Engineer: A loop tryptophan, flanked by a proline and a histidine, marks the site on our target, a Rieske domain-containing protein from Actinomycetes. The binder is an antibody Fv.

The target sequence is: MLVLSFAVSGAGNCVTVEDMPYVYARSRLGSFVLPARCPHRGGPLHLATVEPDRARLVCPWHERASSVRRALSSGVPVVRNGNRATAVFPHEAGTPHHLTHRPLSADLAGKTLEDRS

The starting design is: VH: EVQLVQSGAEVKKPGASVKVSCKASGYTFTNFVIHWVRQAPGQGLEWIGGIHPLESLIKYRQKFQGRVTMTADTSTSTVYMELSSLRSEDTAVYYCARKGRNVDSSNLIHALAVWGQGTLVTVSS VL: DVQVTQSPSSLSASVGDRVTITCRSSQSLVDDDGYLYLSWYLHKPGKAPQLLIYEASTRASGVPDRFSGSGSGTDFTLTISSLQPEDFATYYCMQLGGEPITFGQGTKVEIK

The two are predicted to dock like this:
């Protein structure tokens, strides 16, 4: 198992393991490690809008929604302490990885929904 | 109140460029794609492309690839669409638009629910 | 590209008439959860397009009850049960189920 610590927000909040970027999402439906690439077409899932009643993540381009339940069931175990997340990836301990920054949508950054139209 | 307010009408010569602005208010600007749609006289609605202001992620319809540039300024909550190498067939009203969000459920409305007022661009010799 | 084709291209009608417009998609617009990615718009000269119906049959906020939508994966219908003077306009369907976003060619509803 590969155990990694990374930022929840700001610099170093995206950990890439074997070319798959991951972020720590904080949404109305829970907090979890999220692959930042949409499974259907590789779109920017870290920018998704959360549909709380449908339990779905919607990629900003008119791509199909992804189930939050499916993301959590295939997800990476994680704990958060302040601005740090520690996650357990299903990879060998020596697996190449690196940190970058990816800004998150408001729905994934733990912010209040603002659009009431 | 969610609003998209566009810049005023433009008159251009063939070969010139035009840059139309769309200022957003009443919502978190970096949370939605802004789409651009045009309508030429006597023609239907045509999607040009869109920009997600976070990271300035862009998609263009293929026919506009190479002539259109979209940018976003998060400090002013404004997107811009620039169309270059203008031709007379680019004469149209240009709209910015955004998906809606249901007030009660907070689910997305998978449709263009919010529209700017439109910007007439006239290309004439 | 996903094509959407409207029928008819134009029609003439009187106030009070029932009007039906169809939209056919070249590919299914239903997702795995049963959602239909088809919407209808009203457009008048000098005005921005107005969303009428989304998800094939759901009326947008503030849209009168005389507008209704129905349909399945590729075949969709907009119905105006009793045409009003403000309903003379051009109507468009739009698909959001595939890239790029595409509109039907439009249906102009004219006064008879």
């Amino acid at each position: 198992m590969l155990v990694l610590s990374f930022a929840v927000s700001g610099a170093g909040n995206c950990v890439t393991v074997e070319d798959m970027p991951y972020v720590y999402a904080r949404s109305r439906l829970g907090s979890f490690v999220l692959p930042a690439r949409c499974p259907h077409r590789g779109g920017p899932l870290h920018l998704a809008t959360v549909e709380p009643d449908r339990a779905r993540l919607v990629c900003p381009w008119h791509e199909r929604a992804s189930s939050v339940r499916r993301a959590l069931s295939s997800g990476v175990p994680v704990v958060r302490n302040g601005n740090r997340a520690t996650a357990v990836f299903p990879h060998e301990a020596g697996t190449p990885h690196h940190l970058t920054h990816r800004p998150l949508s408001a729905d994934l950054a733990g912010k209040t929904l603002e659009d009431r139209s | 109140e969610v609003q998209l307010v566009q810049s005023g009408a433009e008159v251009k010569k063939p070969g010139a460029s035009v840059k139309v602005s769309c200022k957003a208010s009443g919502y978190t600007f970096t949370n939605f794609v802004i789409h651009w749609v045009r309508q030429a006289p006597g023609q239907g609605l045509e999607w040009i492309g869109g920009i997600h202001p976070l990271e300035s992620l862009i998609k263009y319809r293929q026919k506009f690839q190479g002539r259109v540039t979209m940018t976003a300024d998060t400090s002013t909550s404004t997107v811009y669409m620039e169309l270059s190498s203008l031709r007379s067939e680019d004469t149209a009203v240009y709209y910015c638009a955004r998906k809606g969000r249901n007030v009660d459920s907070s689910n997305l409305i998978h449709a263009l629910a919010v529209w700017g007022q439109g910007t007439l661009v006239t290309v004439s010799s | 590209d996903v094509q959407v084709t409207q029928s008819p291209s134009s029609l003439s009608a009187s106030v009070g008439d029932r009007v039906t417009i169809t939209c056919r998609s070249s590919q299914s617009l239903v997702d795995d959860d049963g959602y239909l990615y088809l919407s209808w718009y009203l457009h008048k000269p000098g005005k921005a397009p107005q969303l009428l119906i989304y998800e094939a049959s759901t009326r947008a906020s503030g849209v009168p009850d005389r507008f209704s939508g129905s349909g399945s994966g590729t075949d969709f219908t907009l119905t105006i049960s009793s045409l009003q003077p403000e309903d003379f306009a051009t109507y468009y369907c739009m698909q959001l189920g595939g890239e790029p976003i595409t509109f039907g060619q439009g249906t102009k509803v004219e006064i008879k």

Analyst: Every structure and binding effect here, however plausible, is a prediction and not a measurement. H: and L: mark the binder's heavy and light chains, and target residues have no prefix. Numbering is sequential along each chain, with no antibody scheme. The parent is the best design so far.

Engineer: Is L:p.Leu96Ser predicted to improve on the starting design?

Analyst: No, it is roughly equal. L:Leu96, in CDR-L3, has no steady target contact, and serine only grazes Glu63. Some contacts elsewhere drop out, including H:Leu108 against Thr49, at no evident cost. The leucine stays.

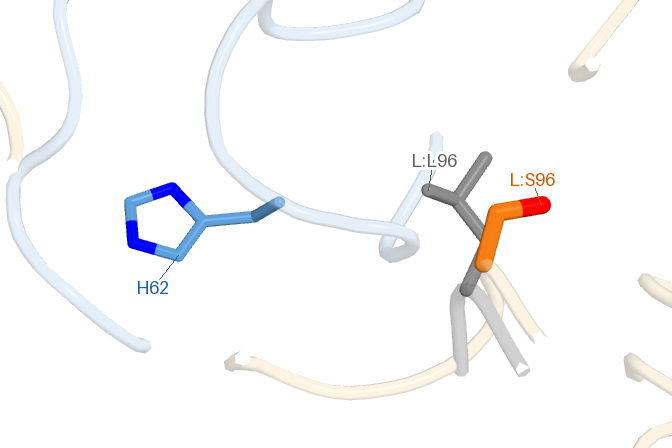
L:p.Leu96Ser is shown near His62, with the old side chain gray, the new one orange and target residues blue. Only one of the repeated predictions is pictured each time, with dashes for its possible hydrogen bonds; the discussion ignores those that don't recur across predictions.

Engineer: Should L:p.Glu99Asp bind worse than the parent?

Analyst: No, predicted binding is about the same. In CDR-L3, L:Glu99 lies near Glu63, another negative charge. The shorter aspartate avoids that pairing and brushes Arg41, while H:Lys99 gains a salt bridge to Glu63. These changes look favorable but bring no clear benefit, so the parent stands.

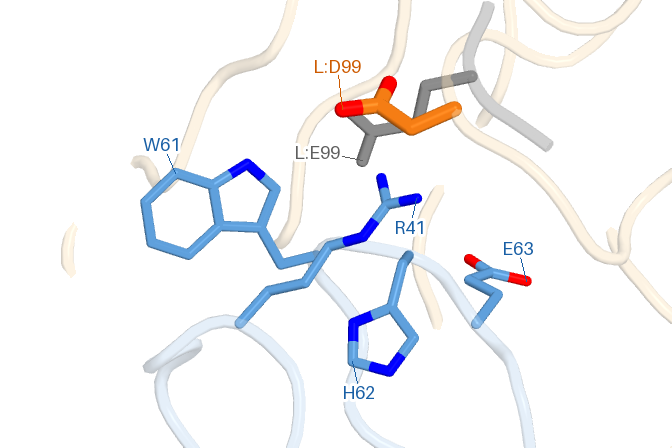
L:p.Glu99Asp is shown with Arg41, Trp61, His62 and Glu63.

Engineer: Which way does predicted affinity move with H:p.Arg101Leu plus H:p.Asn107Asp?

Analyst: Downward, by a long way. In the parent's CDR-H3, H:Arg101 forms a salt bridge with the target's Asp107 and hydrogen-bonds to the Val50 backbone. H:Asn107 rests against Glu51 and Arg54 and bonds to the Asp53 backbone. The mutant cannot be placed reliably, so its contacts are unknown. Leucine cannot make arginine's polar interactions, and a new acid near Glu51 and Asp53 may be repelled, but either mutation could be responsible.

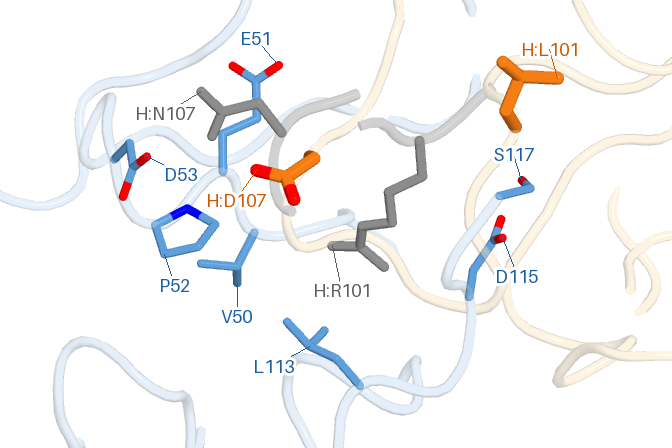
H:p.Arg101Leu and H:p.Asn107Asp are laid onto the parent's pose, with Val50, Glu51, Asp53 and Asp115 among the residues drawn.

Engineer: Is H:p.Ile58Thr with H:p.Ser105Lys a predicted improvement?

Analyst: Yes, a large one, and this mutant becomes the parent. H:Thr58, in CDR-H2, only skims Trp61, as isoleucine does. H:Lys105, in CDR-H3, lies against Asp53, as serine does. A positive charge may suit that acidic neighbor, though no salt bridge appears. Elsewhere, H:Thr28 and H:Asn31 gain hydrogen bonds to the backbone of the target's tail, Asp115 to Ser117, while bonds to the Ala106 and Asp53 backbones go. This comparison cannot divide the credit between the mutations.

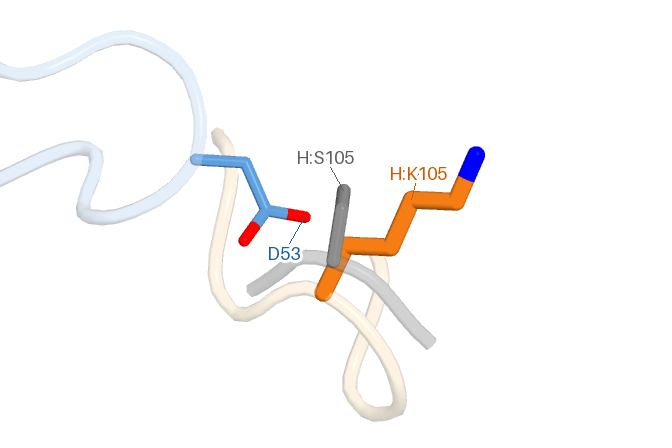
H:p.Ser105Lys is shown beside Asp53.

Engineer: Is H:p.Lys105Thr expected to bind worse than this parent?

Analyst: Yes, it is predicted to be worse. Threonine still sits against Asp53, and H:Asn107 regains its bond to that residue's backbone, but the new bonds to the tail disappear. With H:Thr58 unchanged, the difference traces to this position. The lost charge may matter, or threonine's branched shape may fit the loop poorly. Lysine is retained.

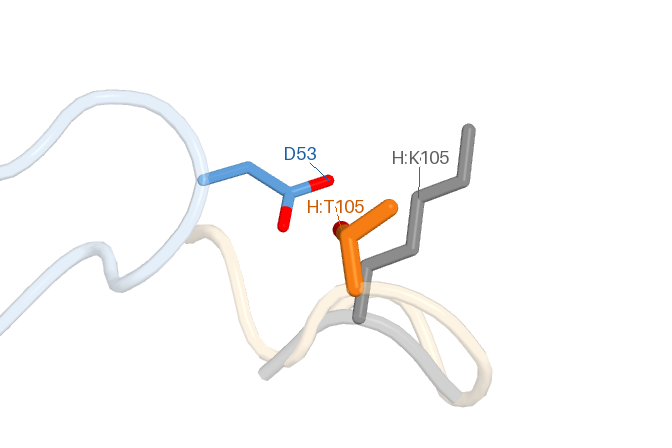
H:p.Lys105Thr is shown beside Asp53.

Engineer: Where does modelled affinity go with H:p.Gly50Leu?

Analyst: Nowhere much; it stays put. H:Gly50, in CDR-H2, hardly reaches Trp61, and leucine makes only glancing contact with Pro60, Trp61 and Glu63. H:Val33 shifts its packing from Trp61 to Pro60, and contacts around Glu63 rearrange. There seems to be room for the bulk but no reward for it, so glycine remains.

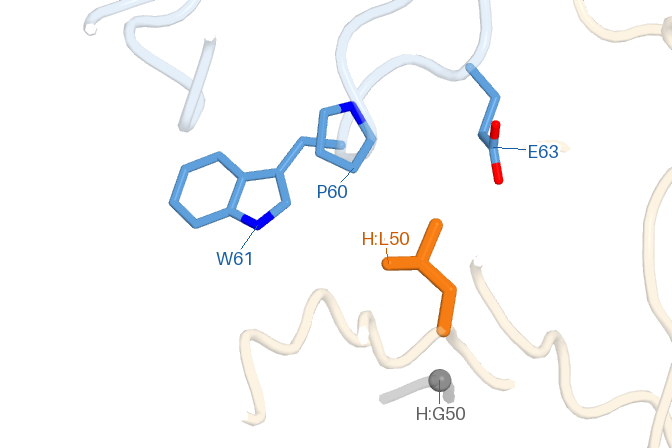
H:p.Gly50Leu is shown with Pro60, Trp61 and Glu63.

Engineer: Do the predictions make H:p.Leu54Trp with H:p.Asn107Trp an improvement?

Analyst: No, a long step backward. In the parent, H:Leu54 of CDR-H2 nestles against the nonpolar Leu47 and Pro103, and H:Asn107 lies against Glu51. No trustworthy bound arrangement emerges for the mutant. Tryptophan may be too big at either place or both, and neither mutation is kept.

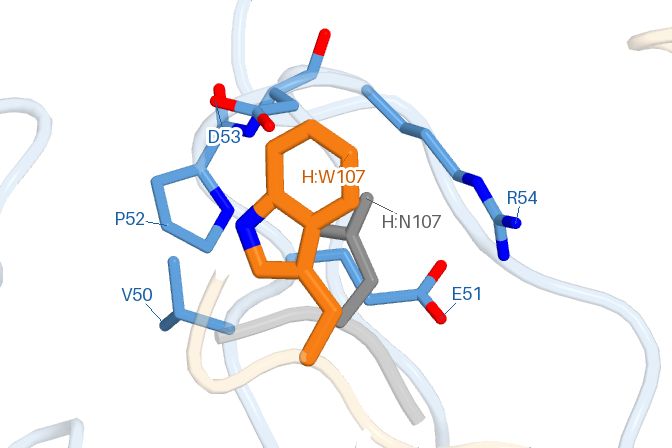
H:p.Asn107Trp is laid onto the parent's pose beside the stretch from Val50 to Arg54.

Engineer: Should H:p.Val33Trp bind worse than the parent?

Analyst: Yes, far worse by prediction. H:Val33, in CDR-H1, offers a small hydrophobic surface to Trp61. The mutant's placement is too uncertain to read contacts from, but a bulky indole plausibly crowds the target loop carrying Pro60 and Trp61. Valine stays.

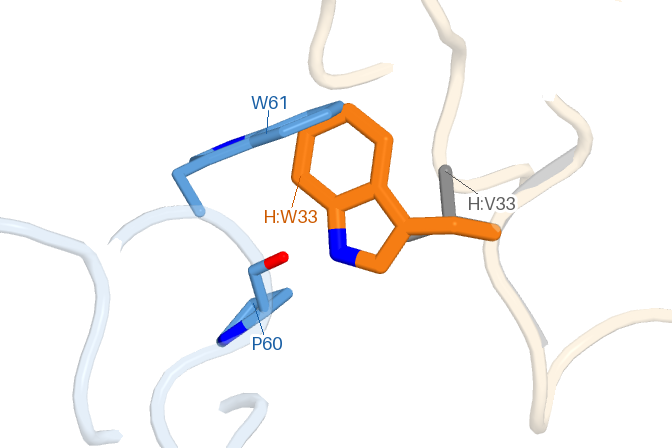
H:p.Val33Trp is laid onto the parent's pose next to Pro60 and Trp61.

Engineer: In which direction do H:p.Lys105Ser and L:p.Gly97Leu together move computed affinity?

Analyst: Neither; it stays about level. Serine keeps the contact with Asp53. In CDR-L3, the backbone of L:Gly97 bonds to Arg64, whereas that of leucine bonds to the Glu63 backbone. The tail bonds from H:Thr28 and H:Asn31 vanish, as they do with H:Thr105, so those bonds alone do not explain the outcomes. Serine may be better tolerated than threonine, or the leucine may offset a loss. The parent is unchanged.

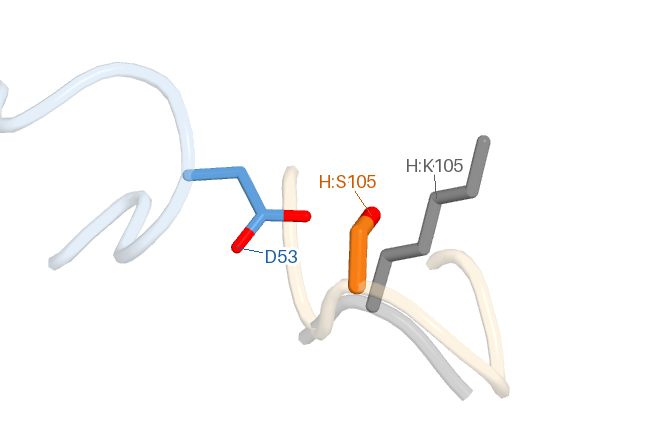
H:p.Lys105Ser is shown beside Asp53.

Engineer: Is H:p.Ser106Gly predicted to improve on the parent?

Analyst: Yes, it is an improvement, and it becomes the new parent. H:Ser106, in CDR-H3, leans on Pro52 and hydrogen-bonds to Arg116. Glycine only brushes Val50 and Pro52, so the local contacts do not account for the gain. Glycine allows backbone angles that other residues resist, which may let the loop settle better. Added packing between H:His110 and Glu63 is consistent with that.

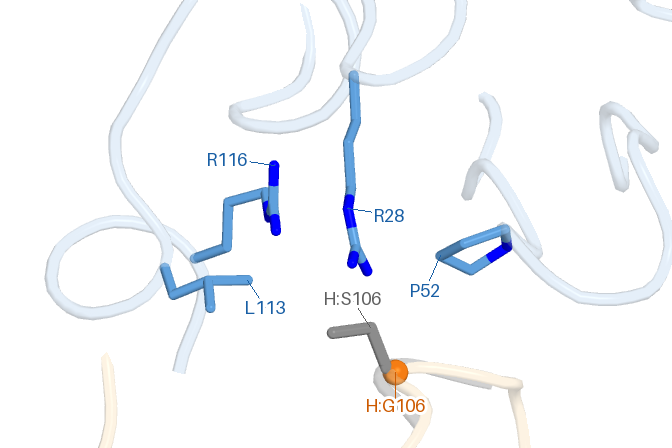
H:p.Ser106Gly is shown with Arg28, Pro52, Leu113 and Arg116.

Engineer: Is H:p.Val33Thr expected to weaken binding?

Analyst: Yes, predicted binding is far worse than the parent's. Threonine has nearly valine's shape, with a hydroxyl replacing a methyl. It trades packing against Trp61 for a hydrogen bond to Glu63. Other contacts form nearby, but H:His110 loses its hold on Glu63 and H:His52 leaves Leu47. Together with the tryptophan mutant, this suggests the position needs something both small and nonpolar, and valine is kept.

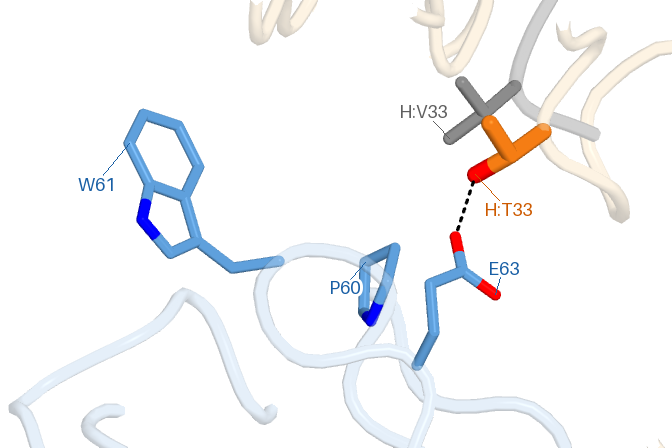
H:p.Val33Thr is shown with Pro60, Trp61 and Glu63.

Engineer: Which way does predicted affinity go with H:p.Asn107Tyr?

Analyst: Steeply downward. Where asparagine lies against Glu51, tyrosine spreads across Glu51, Pro52 and Asp53 and hydrogen-bonds to Asp53. However, H:Arg101 loses its bond to the Val50 backbone, and the H:Leu108 backbone loses its bond to Glu51. The ring probably displaces its neighbors in CDR-H3, costing more than its own contacts supply. Asparagine stays.

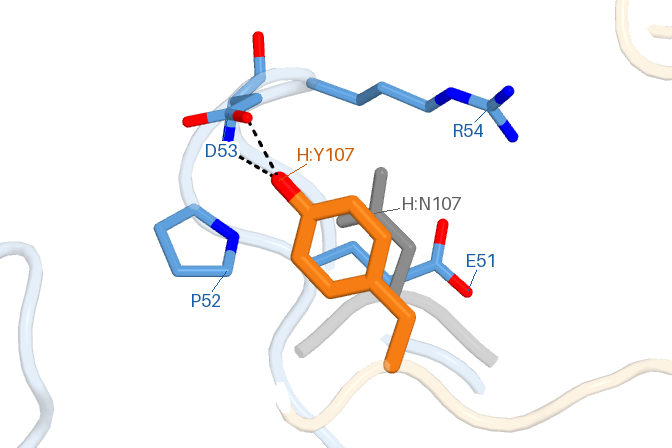
H:p.Asn107Tyr is shown with Glu51, Pro52, Asp53 and Arg54.

Engineer: Is H:p.Tyr27His with L:p.Tyr35Glu a predicted improvement?

Analyst: No, a step backward. In CDR-H1, H:Tyr27 scarcely meets Ser117, while histidine settles against Asp115. In CDR-L1, L:Tyr35 lies against both Arg54 and Arg56, and glutamate replaces that packing with a salt bridge to Arg54. H:His110 also stops packing against Glu63. A broad aromatic face may serve the two arginines better than a carboxylate does, but the mutations' effects cannot be separated. Both are dropped.

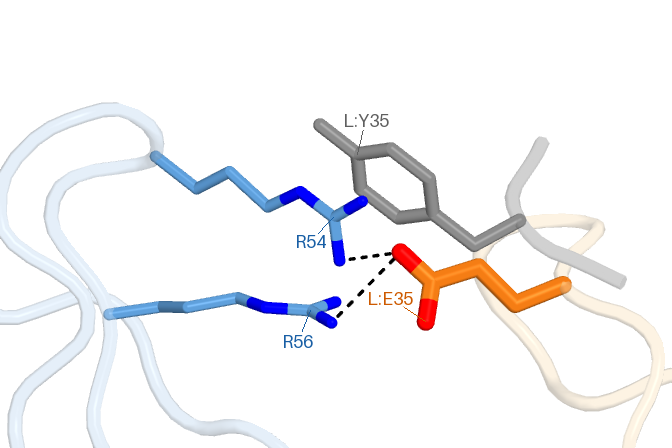
L:p.Tyr35Glu is shown with Arg54 and Arg56.

Engineer: Should H:p.His110Tyr with L:p.Tyr35Asp bind worse than the parent?

Analyst: Yes, it is predicted to be much worse. H:His110, in CDR-H3, hydrogen-bonds to Glu51 and Glu63 and presses against Val58 and Glu63. Tyrosine bonds to Glu51 and Arg56 but gives up the rest. L:Asp35 forms a salt bridge with Arg56 in place of the aromatic packing, and L:Tyr37 loses its bond to that arginine. Losing either the histidine's link between two acids or the light-chain ring could explain the fall.

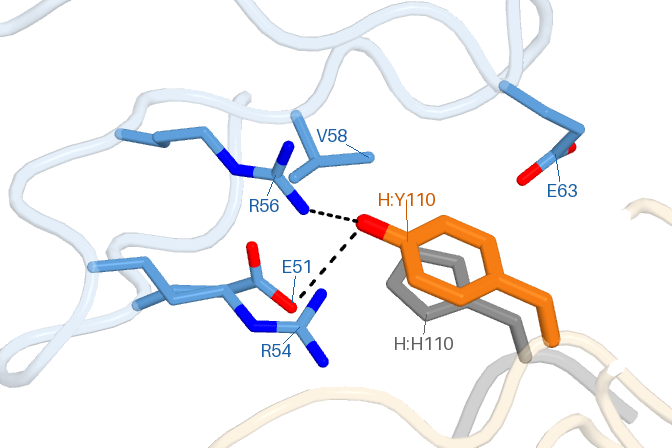
H:p.His110Tyr is shown with Glu51, Arg54, Arg56, Val58 and Glu63.

Engineer: Which design ranks highest overall?

Analyst: The one carrying H:p.Ile58Thr, H:p.Ser105Lys and H:p.Ser106Gly. It is predicted to bind far better than the starting design, and its interface is modelled with confidence.

Its sequence is: VH: EVQLVQSGAEVKKPGASVKVSCKASGYTFTNFVIHWVRQAPGQGLEWIGGIHPLESLTKYRQKFQGRVTMTADTSTSTVYMELSSLRSEDTAVYYCARKGRNVDKGNLIHALAVWGQGTLVTVSS VL: DVQVTQSPSSLSASVGDRVTITCRSSQSLVDDDGYLYLSWYLHKPGKAPQLLIYEASTRASGVPDRFSGSGSGTDFTLTISSLQPEDFATYYCMQLGGEPITFGQGTKVEIK

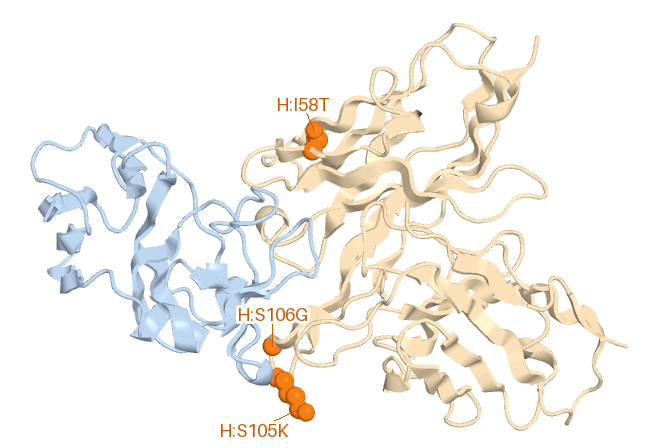
The whole final complex is shown with the target pale blue, the binder pale orange and the side chains that differ from the start as orange spheres.

Engineer: What does this target want from a binder?

Analyst: The predictions favor modestly sized nonpolar side chains against its hydrophobic loops, most clearly H:Val33 at Trp61 and probably H:Leu54 at Leu47 and Pro103. In CDR-H3, they favor polar partners for the target's acids: H:Arg101 at Asp107, a compact H:Asn107 at Glu51, and H:His110 linking Glu51 to Glu63. Lysine is preferred to threonine at H:105, beside Asp53, and glycine to serine at H:106.

On the light chain, the favored design meets Arg54 and Arg56 with the ring of L:Tyr35 and the acids L:Asp31, L:Asp33 and L:Glu55. The case for those acids rests on modelled contacts alone, and H:Leu54, H:Arg101, H:His110 and L:Tyr35 change only in double mutants, so their individual importance is less certain.

The substitutions at H:50 and in CDR-L3 make little apparent difference. The predictions argue against bulk or polarity at H:33, large rings at H:107 and, more tentatively, an acid at L:35. They favor preserving the existing packing and the CDR-H3 hydrogen bonds to Val50 and Glu51 over adding a contact that disturbs them.